Side-chain changes in a nanobody against alkylmercury lyase

The target was alkylmercury lyase from Sulfolobaceae, possibly a single domain of it: MSEEILNKITSHRPTNFKIIEQDSKEIYVYCALDVLLYAALTCNDIIVETTLSGENTRFKLDANSELILSFINPHDAEKLPPSYNTPSTICPYSRFFTNLEEFESWRNTLPEEIRHLVIPISVKEALFIIKRYVISSLDNG

The starting nanobody, numbered sequentially along its chain, was: QVQLVESGGGLVQAEGSLRLSCLVSGDVSHVIYIGWYRQAPGKQREFVARITSVGYIDYADSVRGRFTISKDNSKKTLYLQMGSLQPEDTAVYYCRLLSIVNYWGQGTQVTVSS

Predicted structure:
């Protein structure tokens, strides 16, 4: 189960979301949500390299993060057009931000029909929620 | 263990105002957002307003500029101030809290007469 999920979120090609493991191994995932899922599945604090405030930035991600995550609430995803309701179409809307002003500037560039479905949440809260989801999935598998 | 109780609904004339309250009880941690939804007869439940875990406030386009969402953490209460009400605002209004689990209140009826 967890190995299958890791294979689905990891990319063989470079992406804007690089994870640097303790042994200097570099892993690419498809979006910010995948970064959190990777951290939850591996039970590690990780080093992430991605665009933050317009710059390619390397930072440590842990349970005390003050970053903002853009998020499409699964309970609202059913309102997306069918072309947006797959992992490959949801991922472009999941990014990290340092503040709400940067989030809002980016959100305003999105298509109107999806703009209100993308909300900013704390990375800390998102990590907690994803860890609970991961535990539930492992218990079923 | 989380309960949401809405109040403040009722009958109001068009162009009138109404304030809804949602009392949150129980131990709620790790909130993604808290907000208001509404459902008119024969229609699907629709988003009205929400406050996310980082304090971001969002409104449906149909209510922007007329409705104001706010909260008082000391009273554990979420508010929806509704102004310039129109008959199309007639609906049952629900408080929603999204955490690990999706919590809904029982709803409060708002009826706007012409």
């Amino acid at each position: 189960m967890s190995e299958e999920i890791l294979n689905k979120i990891t990319s063989h090609r470079p992406t804007n979301f690089k994870i640097i493991e303790q042994d200097s191994k570099e892993i690419y995932v498809y979006c910010a949500l995948d970064v959190l899922l990777y951290a939850a599945l591996t039970c590690n604090d990780i080093i992430v390299e991605t665009t933050l405030s317009g710059e390619n930035t390397r930072f440590k991600l842990d349970a005390n993060s003050e970053l903002i995550l853009s998020f499409i609430n699964p309970h609202d995803a059913e309102k997306l057009p069918p072309s947006y309701n797959t992992p490959s179409t949801i991922c472009p809307y999941s990014r990290f931000f340092t503040n709400l002003e940067e989030f809002e500037s980016w959100r305003n560039t999105l298509p109107e029909e999806i703009r209100h479905l993308v909300i900013p949440i704390s990375v800390k809260e998102a990590l907690f929620i994803i860890k609970r989801y991961v535990i539930s999935s492992l218990d079923n598998g | 263990q989380v309960q949401l109780v809405e109040s403040g609904g009722g009958l109001v004339q068009a162009e009138g105002s109404l304030r809804l309250s949602c009392l949150v009880s129980g131990d709620v941690s790790h909130v993604i957002y808290i907000g208001w939804y509404r459902q008119a007869p024969g229609k699907q439940r629709e988003f009205v307003a929400r406050i996310t875990s980082v304090g971001y406030i969002d409104y449906a386009d149909s209510v922007r500029g007329r409705f104001t969402i706010s909260k008082d953490n000391s009273k554990k209460t979420l508010y929806l101030q509704m102004g310039s009400l129109q008959p199309e605002d007639t609906a049952v209004y629900y408080c929603r809290l999204l955490s690990i689990v999706n919590y809904w209140g029982q709803g409060t009826q708002v009826t706007v007469s012409s």

All structures and changes in binding described here were computed, not measured.

The first candidate combined T52→V in CDR2 with N102→D in CDR3 and was predicted to stabilize the complex. T52 had lain against the target's strand residues I119 and P120, hydrogen bonding to the P120 backbone. Valine, similar in shape but nonpolar, kept only the P120 packing, while D102 stayed against the target's H75. Neither mutation could be credited alone, and this candidate became the parent.

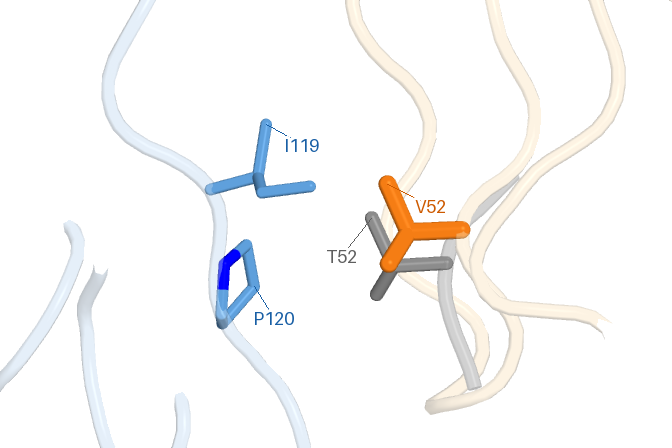
T52→V beside the target's I119 and P120, with the old side chain gray, the new one orange and target residues blue. In every panel, a dashed line is a polar contact in that particular model; the text counts only contacts that most of the models share.

With I32→Q in CDR1 and V52→W, computed binding went down sharply. I32 had rested on the target's F71, I121 and I129, and V52 on P120. The candidate could not be docked reliably, so its contacts were unknown. A polar amide on a hydrophobic patch, a bulky indole against the strand, or both may have been responsible.

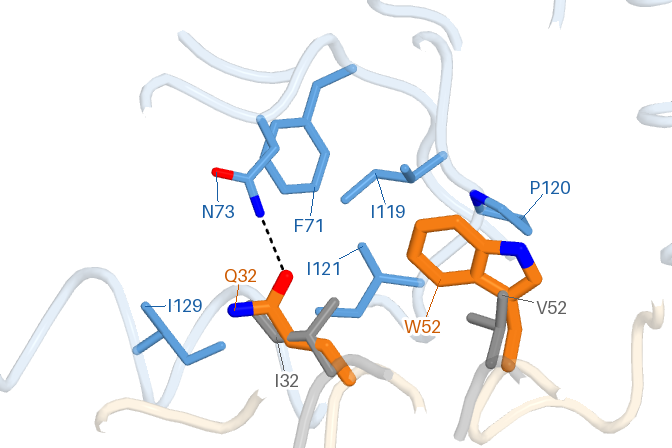
I32→Q and V52→W with the target's F71, I119, P120, I121 and I129.

The CDR1 pair V31→H and I32→M was expected to give a weaker binder. H31, like the valine before it, only grazed the target. Methionine kept the target's F71 and I129 but lost I121, and the binder's V54 left P120. A flexible chain may have fitted less well than branched isoleucine, though the histidine could also have contributed.

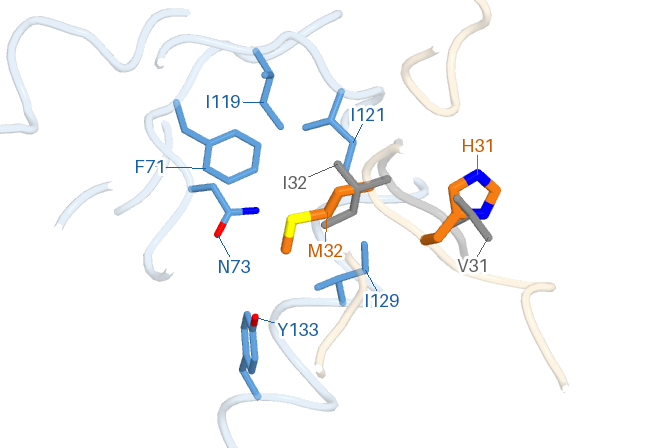
V31→H and I32→M with the target's F71, I121 and I129.

I32→V alone was predicted to be harmless. The shorter side chain still reached the target's F71 and I121 but not I129, suggesting that a smaller branched hydrophobe sufficed. With no gain, the parent kept isoleucine.

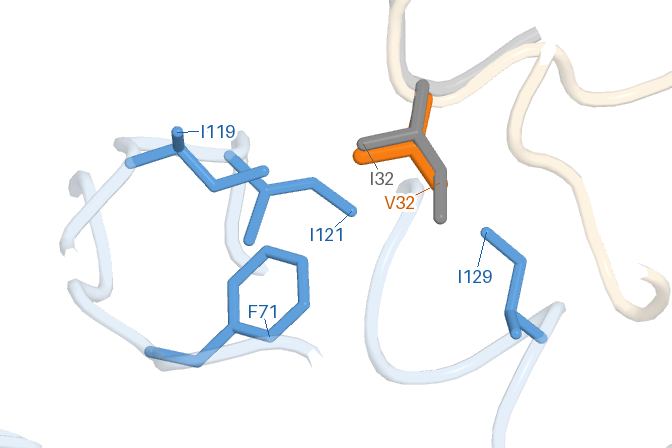
I32→V among the target's F71, I119, I121 and I129.

Computed binding stayed about level with V101→L in CDR3. Neither valine nor leucine made lasting contact with the target, so the extra carbon apparently had nothing to cover. It was not adopted.

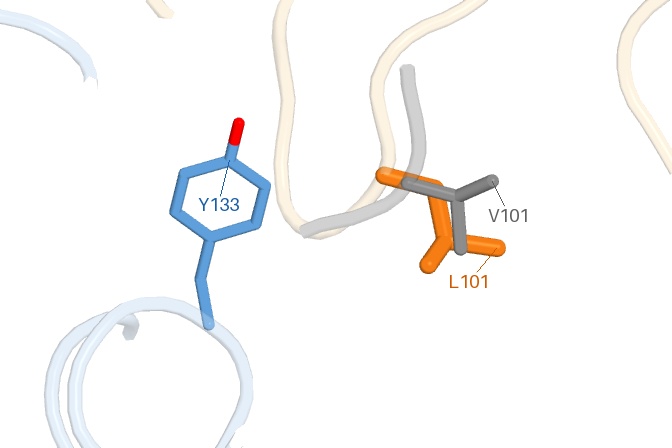
V101→L with the target's Y133.

V101→T was likewise computed to be neutral and was set aside. Threonine's hydroxyl found no steady partner on the target, consistent with a position outside the interface.

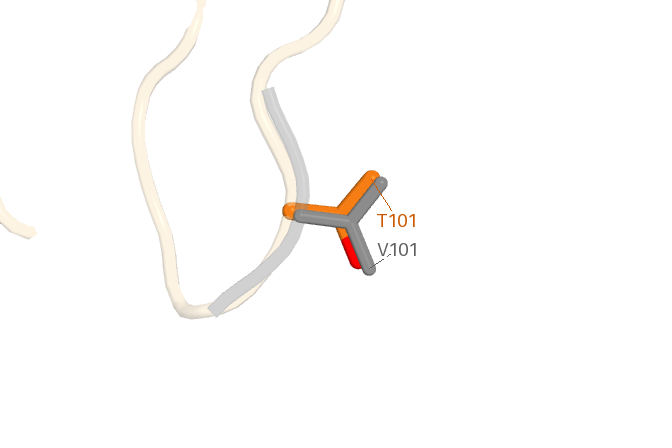
V101→T, with no target residue near enough to be drawn.

V54→I in CDR2 was computed to be favorable. Valine had touched the target's L100, P120, I121 and S122, whereas isoleucine held only P120. The binder's H30 also lost the target's E125, and its I32 lost I121. These thinner contacts did not explain the gain, but the candidate became the parent.

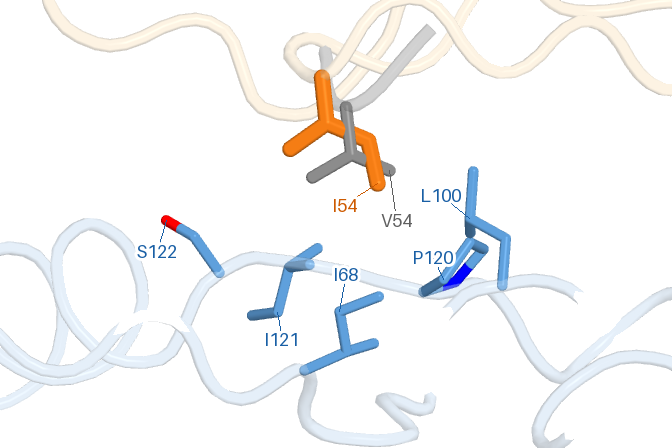
V54→I near the target's L100, P120, I121 and S122.

V52→L was predicted to destabilize the complex severely, and was dropped. Leucine met the target's I119 and P120, as valine did in this parent. Around it, the binder's R50 lost I119 and its Y56 lost P120, although I32 and I54 gained contacts. The longer side chain may have wedged CDR2 out of position.

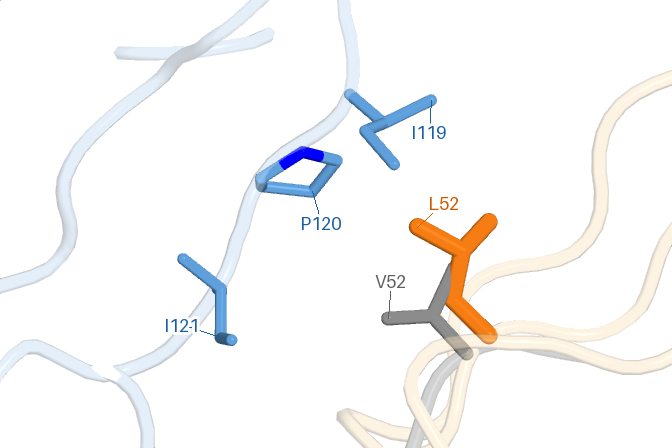
V52→L against the target's I119, P120 and I121.

The candidate with V52→Q was expected to be a weaker binder, though it fell less far than with leucine. Glutamine also lay on the target's I119 and P120, while the binder's D102 lost the target's H75. Excess length was plausibly the shared problem, perhaps eased by glutamine's flexibility. Valine stayed.

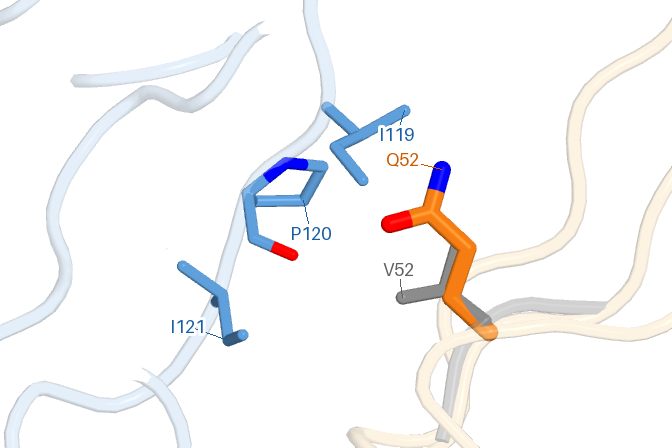
V52→Q against the target's I119, P120 and I121.

Computed binding went up with S29→D in CDR1 and L98→Y in CDR3. S29 had lacked a steady partner, but aspartate formed a salt bridge with the target's R132. L98 had touched only the target's N73; tyrosine kept that contact, added F71 and hydrogen bonded to Y133. The binder's Y33 also engaged N73. Tyrosine seemed suited to this partly aromatic, partly polar site, though the two mutations' shares were unresolved. Both entered the parent.

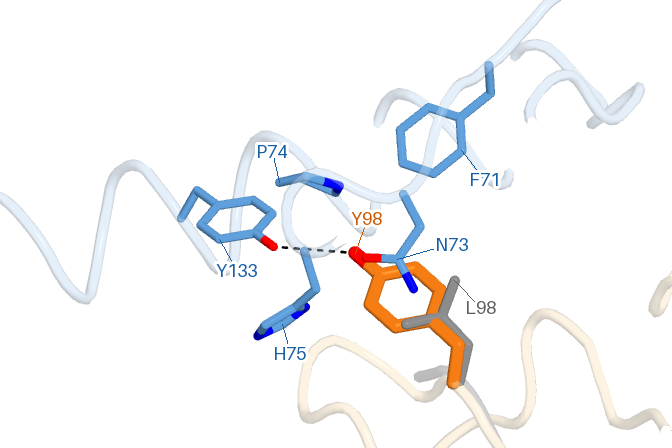
L98→Y with the target's F71, N73 and Y133.

Y98→F together with D102→W was predicted to be very harmful. Without the hydroxyl, residue 98 lost the target's Y133 and N73, keeping only F71. Tryptophan lay against N73 and H75 but gave up the hydrogen bond that D102 made to N73 in this parent. The salt bridge from the binder's R96 to the target's D76 also disappeared. Lost polar bonds, added bulk or both could have been the cause, and neither mutation was kept.

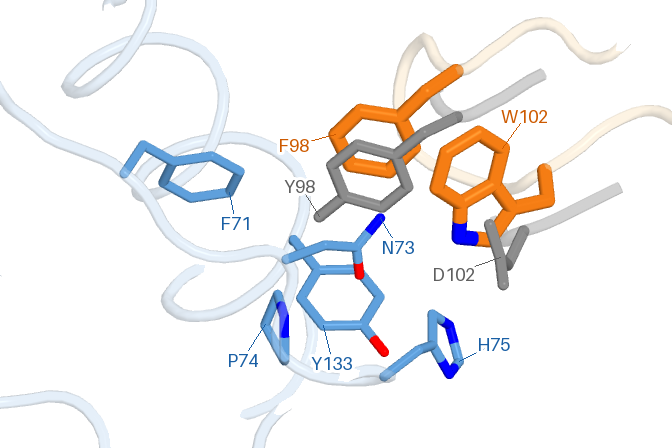
Y98→F and D102→W near the target's F71, N73, H75 and Y133.

D29→N left computed binding essentially unchanged, although the uncharged amide lost the salt bridge to the target's R132. The bridge therefore seemed to be worth little, pointing to Y98 as the likelier source of the earlier joint gain. The parent retained aspartate.

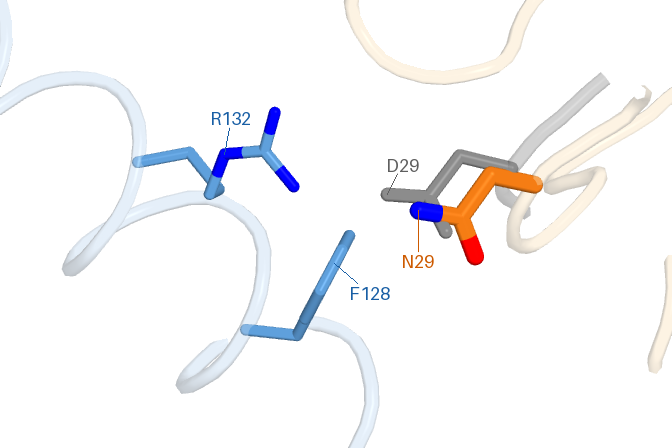
D29→N near the target's F128 and R132.

In CDR2, D58→L was predicted to be harmless. Leucine traded a salt bridge with the target's R107 for packing against the same arginine, and the binder's R50 no longer sat near that like charge. Relief of repulsion may have offset the lost attraction. D58 remained in the parent.

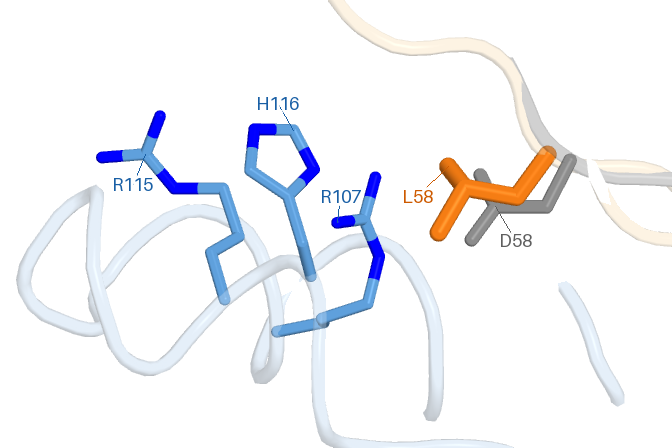
D58→L with the target's R107, R115 and H116.

The reversion I54→V was expected to bind about as well as the parent and was not adopted. Isoleucine now touched the target's P120 and I121, and valine reached both as well as S122. Isoleucine's earlier advantage did not reappear, so it may have depended on the rest of the binder.

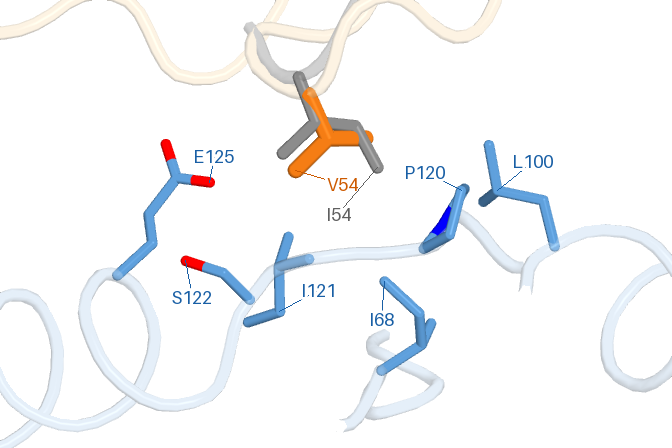
I54→V beside the target's P120, I121 and S122.

V52→A was computed to be neutral and was also passed over. Alanine left the target's I119 and only brushed P120, while the binder's D29 lost its bridge to R132 and its D58 gained a hydrogen bond to H116. Shrinking cost little where lengthening had cost much, suggesting that position 52 mainly needed to avoid crowding.

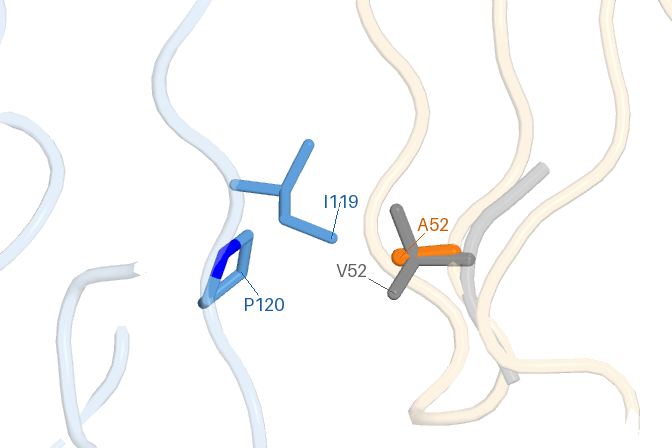
V52→A beside the target's I119 and P120.

The best design carried S29→D, T52→V, V54→I, L98→Y and N102→D. It had a confidently modelled interface and was expected to be a much stronger binder than the starting nanobody.

Its sequence was: QVQLVESGGGLVQAEGSLRLSCLVSGDVDHVIYIGWYRQAPGKQREFVARIVSIGYIDYADSVRGRFTISKDNSKKTLYLQMGSLQPEDTAVYYCRLYSIVDYWGQGTQVTVSS

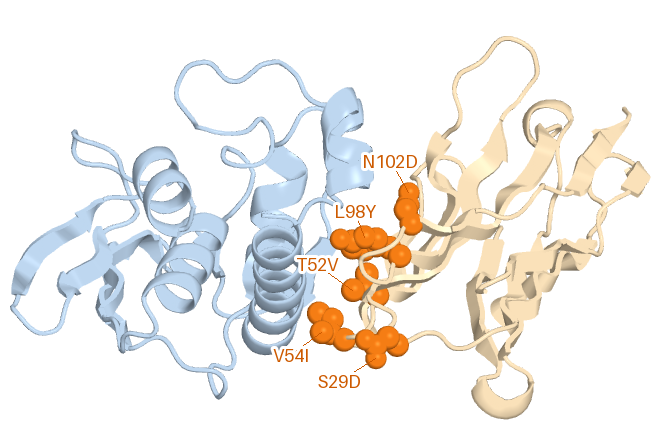
The final complex, with the target pale blue, the binder pale orange and the mutated side chains as orange spheres.

Overall, the predictions favored compact nonpolar side chains against the target's strand from I119 to I121: valine or alanine at binder position 52, and isoleucine or valine at 54. Position 32 likewise suited a branched hydrophobe. Near the target's F71, N73, H75 and Y133, the favored combination was tyrosine at 98, offering both a ring and a hydroxyl, and a small polar residue such as aspartate at 102.

Other modelled contacts came from binder residues that were never varied, leaving their requirements untested: H30 on the target's E125 and F128, Y33 on N73 and I119, R50 on H116 and I119, Y56 on the helix from L100 to R107, R96 paired with D76, and I100 on I129, R132 and Y133. The salt bridges from binder positions 29 and 58 each appeared dispensable, and 101 tolerated both substitutions.

The predictions argued most clearly against side chains longer than valine at 52. Glutamine or methionine at 32, and phenylalanine at 98 with tryptophan at 102, also warranted caution, although each was seen only in a double mutant.